# Side-chain replacements in a nanobody against a Rhodoferax nucleotidyltransferase domain

A histidine sat on a strand of the target, a nucleotidyltransferase domain-containing protein from Rhodoferax, with charged residues and hydrophobic patches nearby. The starting binder, a nanobody, was modelled against this surface. All structures and outcomes here were computed, and none was measured.

Target sequence: MKYGLPDHTVNQICAVLAQYPQVERAVLYGSRAKGNFKPGSDIDLTLHGLDLTQKLCNSIAEALDDLLLPYSIDLSVFAKLHHPELEAHIQRVGMVFFERDGRDL

Starting nanobody: QVQLVESGGGLVQAGGSLRLSCAASGFTYRPLYSAWYRQAPGKEREWVAAIGYYNGAAKYADSVKGRFTISRDNAKNTVYLQMNSLKPEDTAVYYCYVDSLLHYWGQGTQVTVSA

Folding the sequences together gives this model.
Amino acid sequence: MKYGLPDHTVNQICAVLAQYPQVERAVLYGSRAKGNFKPGSDIDLTLHGLDLTQKLCNSIAEALDDLLLPYSIDLSVFAKLHHPELEAHIQRVGMVFFERDGRDL
Amino acid sequence: QVQLVESGGGLVQAGGSLRLSCAASGFTYRPLYSAWYRQAPGKEREWVAAIGYYNGAAKYADSVKGRFTISRDNAKNTVYLQMNSLKPEDTAVYYCYVDSLLHYWGQGTQVTVSA
């Protein structure tokens, strides 16, 4: 169990994200990051990556929907977020949900 | 505790060069990419250049391609912007930016290019 989600659910979401090299990190926020979630709470993710676009984010959201999980996944491109209140929330409680393995430096 | 400290700004004549530096510290999560932005008086902040932490790939705004070079020294945890062939329209406050968990911004360094 991570974030109140079954391990297989986390693994399925991460497997989809891993198929898109432009996604370098996904940050979890909202009630599941804060720890006051309900069983049916949304999965709130914001995606980080230099080459990430809104069009690609929409394609990723469709791929996640195709998993037919019993959760709503709220997906955004962090570079395009301009919500000071949301950014403050992420600063307080944000957690790394997915991180692409780094290359050797 | 994240700190971004810009330096290297100043006054320079058109055609001249400056090198900006941004020393970074205090990150809990490894940085993903660094960038430089600039803001001229009365204009919106605009992206100038970016460099990826993992692959080192650099990208540039069309207005600076061929004149500016972004680079990173991992040992010093410092990002540079080499600005050559400067023009009056490059006059702006230049901000260092790092993407990690959040948007992290430096305080900015003034670059003024006189005709």
């Amino acid at each position: 169990m991570k974030y109140g989600l079954p391990d297989h659910t986390v693994n399925q979401i991460c497997a989809v994200l891993a198929q898109y090299p432009q996604v370098e990190r996904a940050v979890l926020y909202g009630s599941r990051a804060k720890g006051n979630f309900k069983p049916g709470s949304d999965i709130d993710l914001t995606l980080h990556g230099l080459d990430l676009t809104q069009k690609l984010c929409n394609s990723i959201a469709e791929a996640l929907d195709d998993l037919l999980l019993p959760y709503s996944i709220d997906l955004s491109v962090f570079a395009k977020l301009h919500h000071p209140e949301l950014e403050a929330h992420i600063q307080r409680v944000g957690m790394v949900f997915f991180e692409r393995d780094g290359r050797d430096l | 505790q994240v700190q971004l400290v810009e330096s290297g700004g100043g006054l320079v004549q058109a055609g001249g060069s400056l090198r900006l530096s941004c020393a970074a510290s205090g990150f809990t999560y490894r940085p993903l990419y660094s960038a430089w932005y600039r803001q001229a008086p009365g204009k919106e902040r605009e992206w100038v250049a970016a460099i990826g932490y993992y692959n080192g790939a650099a990208k540039y705004a069309d207005s600076v391609k061929g004149r500016f070079t972004i680079s990173r020294d991992n040992a010093k945890n410092t990002v540079y912007l080499q600005m050559n062939s400067l023009k009056p329209e490059d006059t702006a406050v230049y901000y260092c930016y790092v993407d990690s968990l959040l948007h992290y911004w430096g305080q900015g360094t003034q670059v003024t290019v006189s005709a």

Numbering runs sequentially along each chain and follows no antibody scheme. Every replacement was in the binder, and each design was compared with the parent sequence, meaning the best one so far.

## R30→G

The sequence containing R30→G was predicted to bind more loosely. In CDR1, R30 had made a backbone hydrogen bond to target R25, and the glycine design had no reliable pose. Glycine keeps its backbone groups, so added flexibility or the missing side chain may have been responsible.

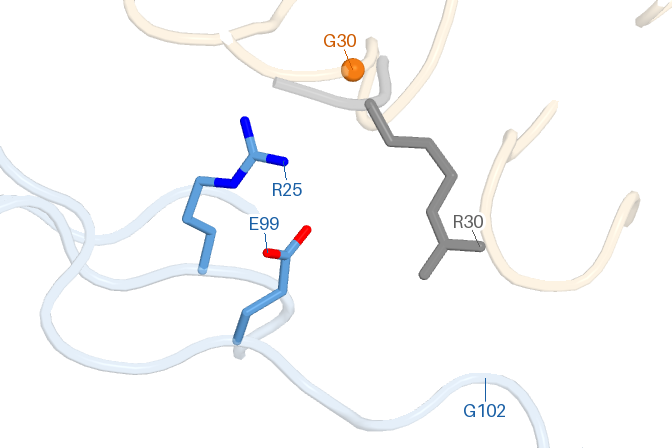
R30→G near target R25 and E99, with the old side chain gray, the new one orange and target residues blue. Throughout, dashed lines are the polar contacts of just the one model drawn; the discussion ignores those that don't recur across predictions.

## R30→H and L32→F

With R30→H and L32→F applied, predicted binding weakened. L32, also in CDR1, had rested against target E24, R25 and H48. A rigid ring may have crowded that spot, but the model could not place this design, and either replacement could have caused the loss.

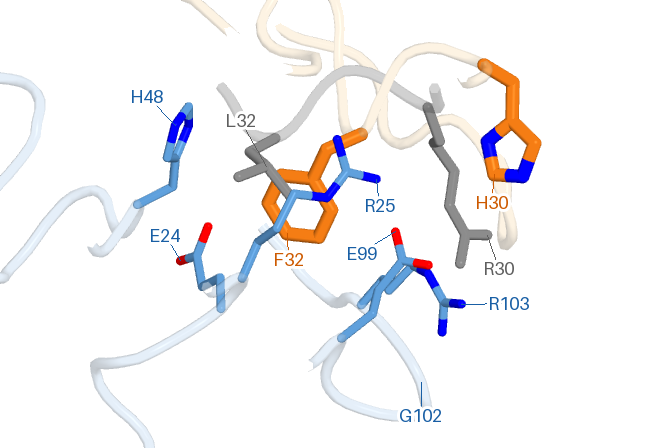
R30→H and L32→F with target E24, R25, H48 and E99.

## Y29→P and N55→F

In predicted binding, Y29→P with N55→F was a step backward. Y29 in CDR1 had leaned on target V96, while N55 in CDR2 had no lasting contact. No dependable pose emerged. Proline could have distorted CDR1, though its effect was not separated from that of phenylalanine.

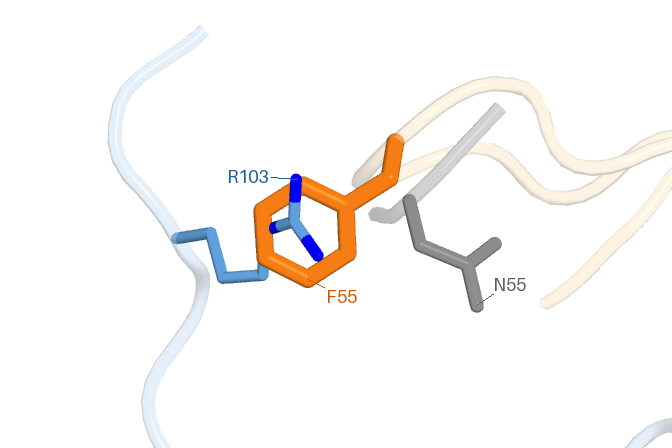
N55→F near target R103, overlaid on the parent's pose.

## D99→S and L101→A

The bottom line on D99→S with L101→A was much poorer predicted binding. In CDR3, D99 had hydrogen-bonded to target H48, and L101 had covered target V27 and I90. The design lacked a convincing pose, plausibly because the smaller side chains gave up both polar and hydrophobic contact.

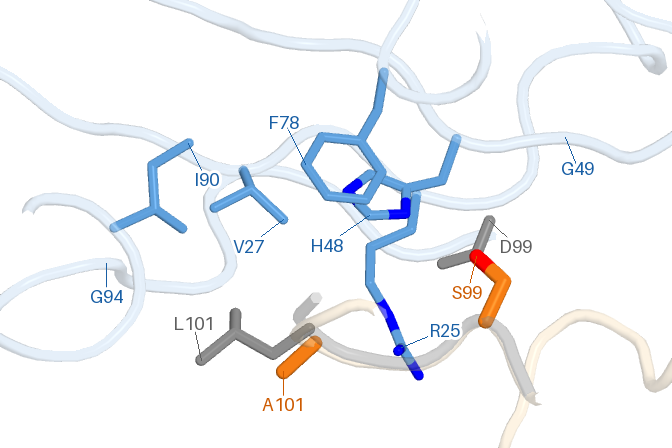
D99→S and L101→A near target V27, H48 and I90, overlaid on the parent's pose.

## Y29→H

Predicted binding after Y29→H was stronger. Tyrosine had packed against target V96, whereas histidine only grazed target R25 and V96. These contacts did not explain the gain, though they suggested that close packing here was dispensable. H29 joined the parent sequence.

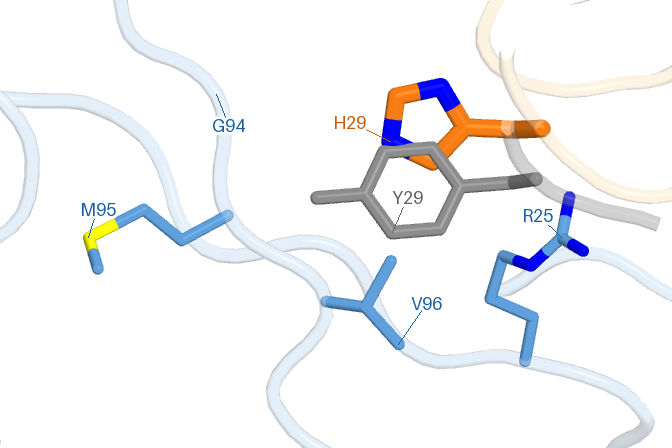
Y29→H beside target R25 and V96.

## L32→Y

The sequence containing L32→Y was predicted to bind far more loosely. Leucine had fitted against target E24, R25 and H48, but tyrosine yielded no trustworthy pose. Together with the earlier phenylalanine design, this suggested too little room for an aromatic ring.

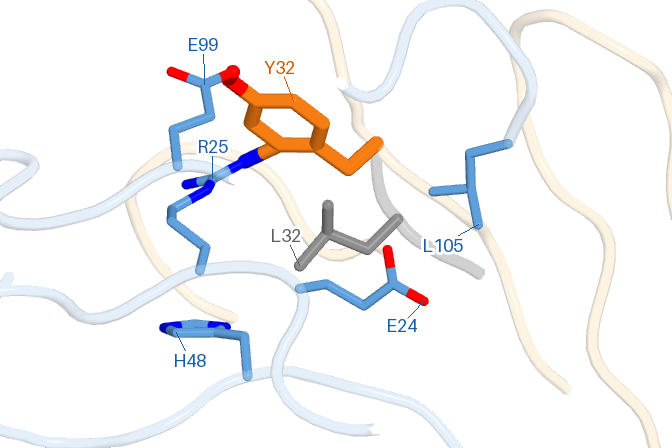
L32→Y among target E24, R25 and H48.

## D99→E

When D99→E was applied, modelled binding weakened sharply. Aspartate had both touched and hydrogen-bonded to target H48, and the glutamate design could not be placed with confidence. Since the charge was unchanged, the extra methylene was the likely difficulty.

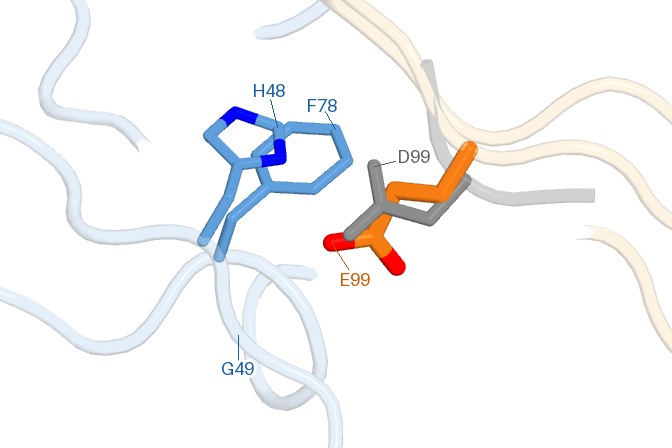
D99→E near target H48 and F78.

## Y54→R and D99→E

Y54→R with D99→E was neither a clear gain nor a clear loss in predicted binding. In CDR2, Y54 had lain against target G102. Arginine instead hydrogen-bonded to the backbone of target P21 and rested on target R100, despite their like charges. The binder's E99 kept the bond to target H48 and also reached target F78.

Arginine may have offset the cost of glutamate, but it was never tried alone. Neither replacement was kept.

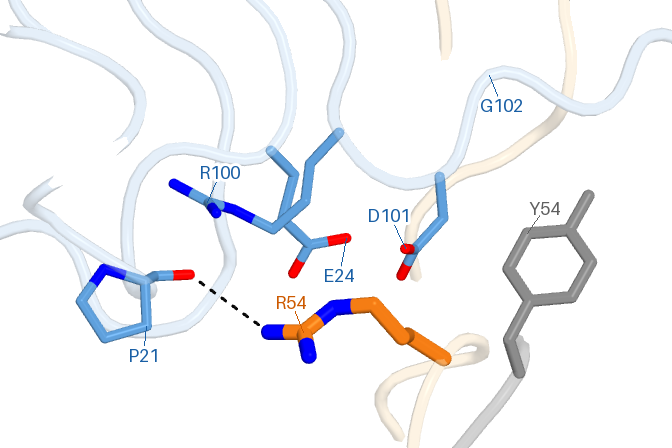
Y54→R near target P21, R100 and G102.

## Y33→S and N55→M

For Y33→S with N55→M, the bottom line was far poorer predicted binding. Y33 in CDR1 had covered target L50, while N55 had merely brushed target L105. No reliable pose remained. Losing the ring over a hydrophobic residue seemed the likelier cause, although the pairing left that unproven.

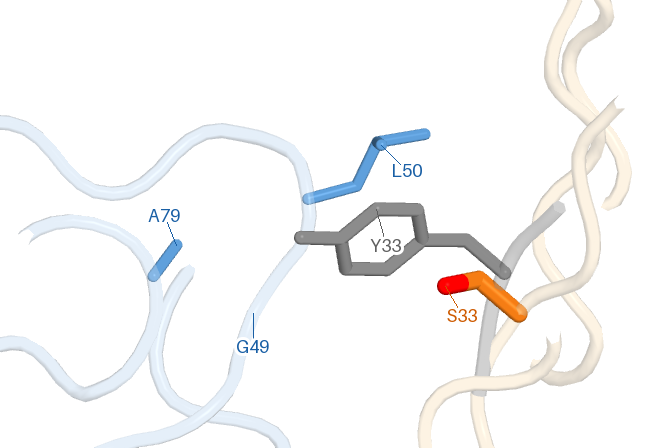
Y33→S beside target G49 and L50.

## Y33→N and L102→R

Binding after Y33→N and L102→R was predicted to be much weaker. Besides removing the ring from target L50, this design put a charge where L102 in CDR3 had nestled among target F78, E87, I90 and Q91. The model found no settled pose. Either change could have spoiled nonpolar packing.

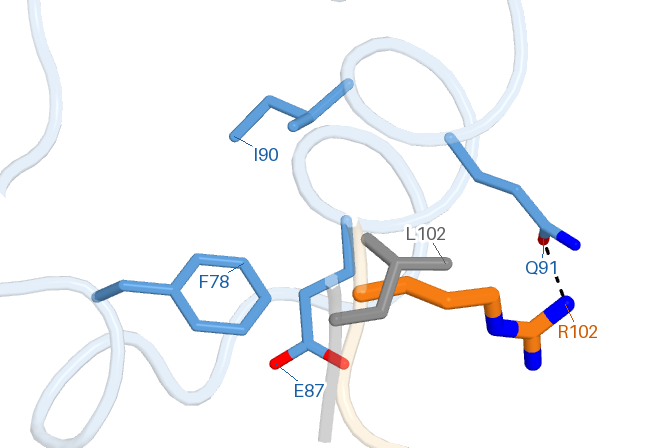
L102→R among target F78, E87, I90 and Q91.

## H103→S

The sequence containing H103→S bound far more loosely in the prediction. In CDR3, H103 had hydrogen-bonded to the backbone of target F78 and L81 while packing against target F78 and A79. Serine made only glancing contact with F78. Although polar, it was probably too short to reach those backbone groups or replace the ring's surface.

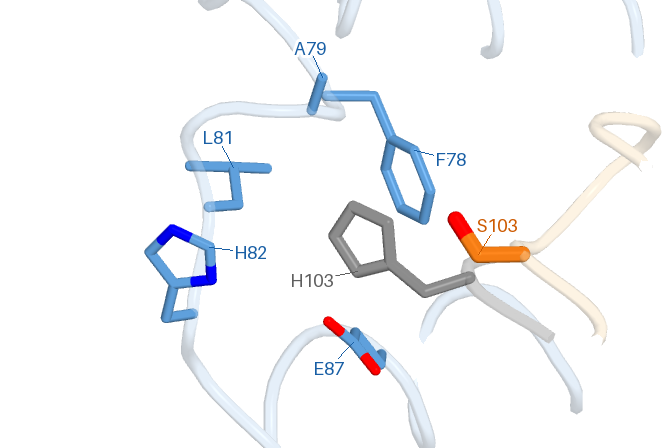
H103→S near target F78, A79 and L81.

## A57→R

With A57→R applied, predicted binding strengthened. Alanine in CDR2 had made no steady contact, but arginine formed a salt bridge with target D51, already the partner of binder K59 in the starting design. Its length and positive charge apparently put an idle position to use. R57 was carried forward.

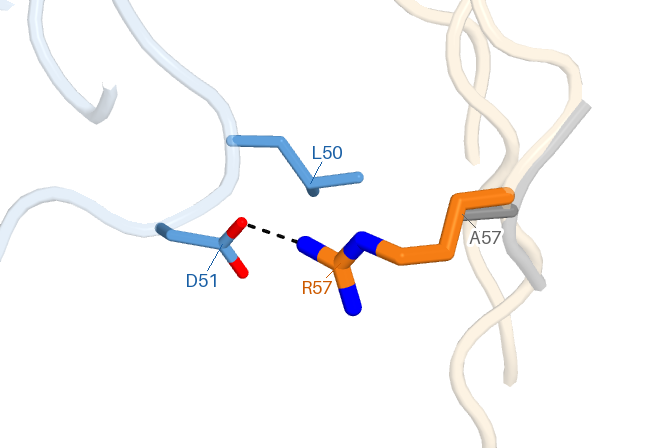
A57→R near target L50 and D51.

## L102→F and H103→L

In modelled binding, L102→F with H103→L was a large step backward, and no credible pose was found. Phenylalanine may have overfilled leucine's place between target F78 and I90. At position 103, a leucine side chain could not reproduce histidine's hydrogen bonds to the target backbone. The two effects could not be separated.

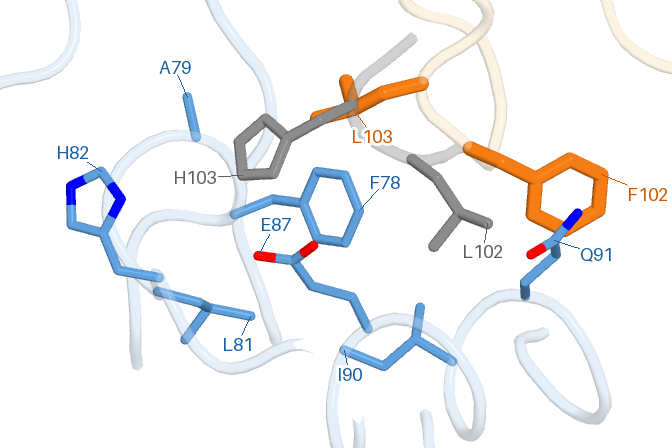
L102→F and H103→L with target F78, L81, E87 and I90.

## L32→I and G52→N

The bottom line on L32→I with G52→N was improved predicted binding. Isoleucine preserved leucine's contacts with target E24, R25 and H48. In CDR2, G52 had scarcely reached target L50, whereas asparagine hydrogen-bonded to target E24. That bond offered a plausible explanation, but neither replacement was tested alone. Both entered the parent sequence.

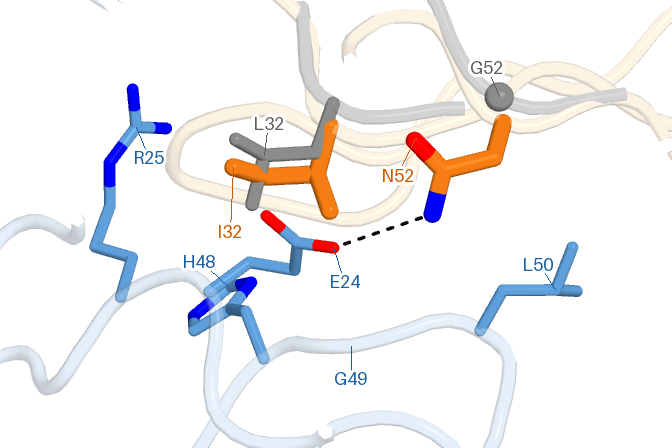
L32→I and G52→N near target E24, R25, H48 and L50.

## L101→G

Predicted binding after L101→G was much weaker. With no side chain to cover target V27 and I90, the design had no dependable pose. Glycine probably left this hydrophobic patch bare and may also have loosened CDR3.

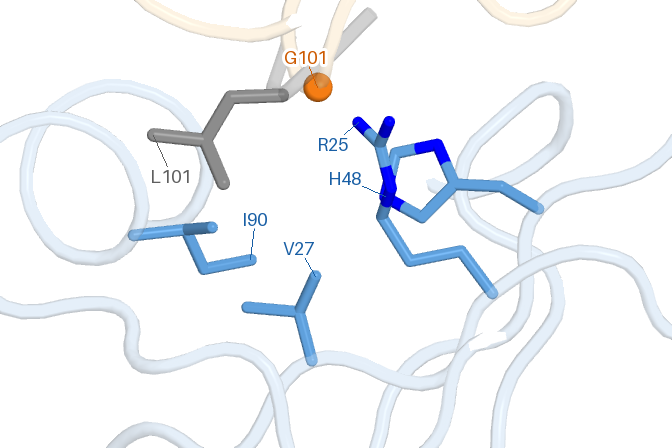
L101→G opposite target V27 and I90.

## D99→E in the updated parent sequence

The sequence containing D99→E was predicted to bind far more loosely than the updated parent. Glutamate retained the hydrogen bond to target H48 and added contact with target F78, but binder H103 lost its bond to the F78 backbone. The longer side chain may have disturbed its neighbor, showing how a local gain in contact can carry a cost nearby.

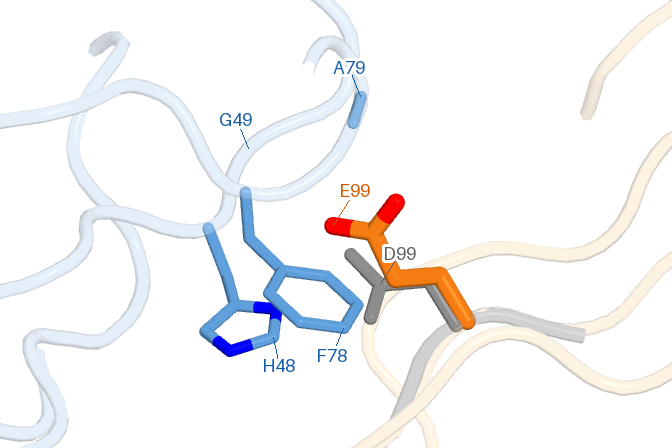
D99→E with target H48, F78 and A79.

## N52→F and L101→H

When N52→F and L101→H were applied, predicted binding fell steeply, and the pose became uncertain. Phenylalanine could not supply asparagine's hydrogen bond to target E24, and histidine brought a polar ring to the nonpolar target V27 and I90. Either mismatch might have sufficed.

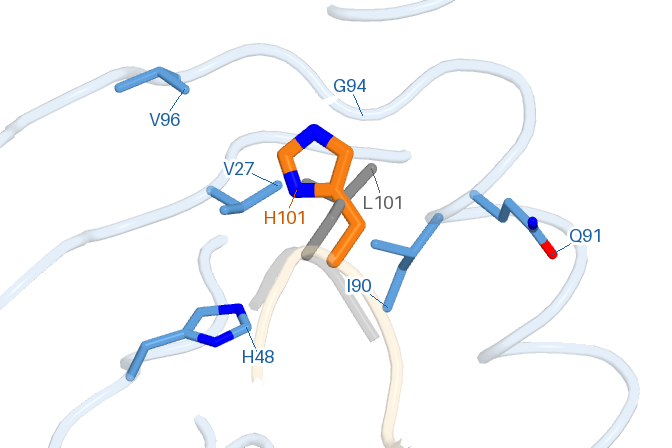
L101→H near target V27, I90 and G94.

## N52→Q and L101→F

In predicted binding, N52→Q with L101→F was an improvement over the parent sequence. Glutamine maintained the hydrogen bond to target E24, while phenylalanine covered target V27 and I90 and extended to G94. Elsewhere, binder D99 gained contact with target F78, and binder S100 lost its backbone bond to target H48. Fuller hydrophobic coverage may have helped, though neither replacement could be credited alone. Both were kept.

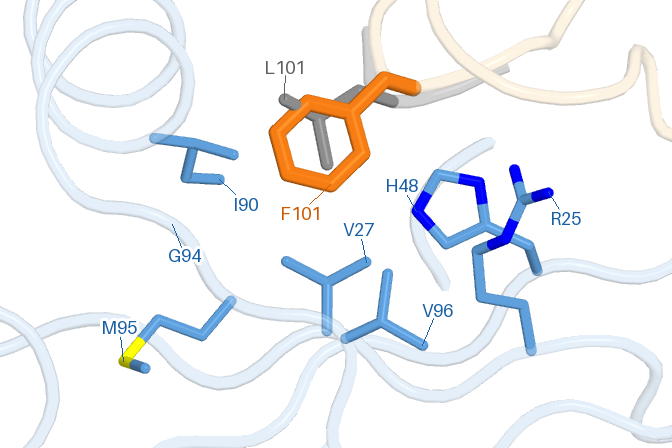
L101→F against target V27, I90 and G94.

## The resulting nanobody

That last design was the best overall, carrying Y29→H, L32→I, G52→Q, A57→R and L101→F relative to the start. It had a confidently modelled interface and was predicted to bind far more tightly than the starting nanobody.

Final sequence: QVQLVESGGGLVQAGGSLRLSCAASGFTHRPIYSAWYRQAPGKEREWVAAIQYYNGRAKYADSVKGRFTISRDNAKNTVYLQMNSLKPEDTAVYYCYVDSFLHYWGQGTQVTVSA

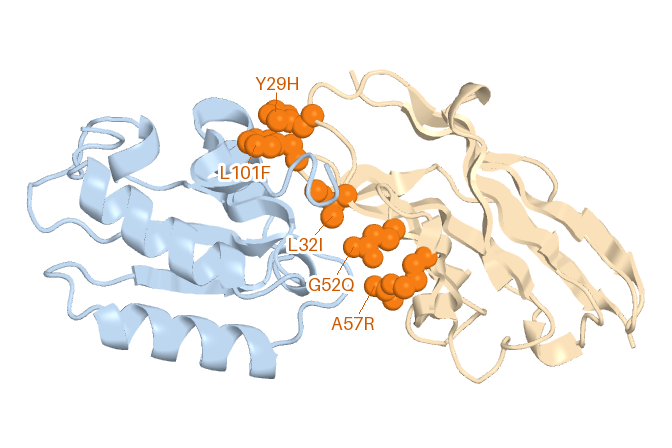
The whole final complex, with the target pale blue, the binder pale orange and side chains that differ from the start as orange spheres.

## What the predictions favored

CDR3 appeared to carry much of the interface. The predictions favored a short acid at binder position 99 for target H48, and a large hydrophobic side chain at 101 over target V27 and I90. They also favored retaining leucine at 102 between target F78 and I90, and histidine at 103 to bond with the backbone of target F78 and L81.

In CDR1, the favored residues were a branched aliphatic at 32, tyrosine at 33 over target L50, and arginine at 30, which formed a salt bridge with target E99 in the final model. Histidine was preferred to tyrosine at 29, for unclear reasons. In CDR2, the better designs offered an amide at 52 to target E24 and positive charges at 57 and 59 to target D51.

The predictions argued against glycine at binder positions 30 or 101, tyrosine at 32, glutamate alone at 99 and serine at 103. With less certainty, because these replacements came in pairs, they also disfavored small polar residues at 33, phenylalanine at 32 or 52, alanine or histidine at 101, and arginine or phenylalanine at 102.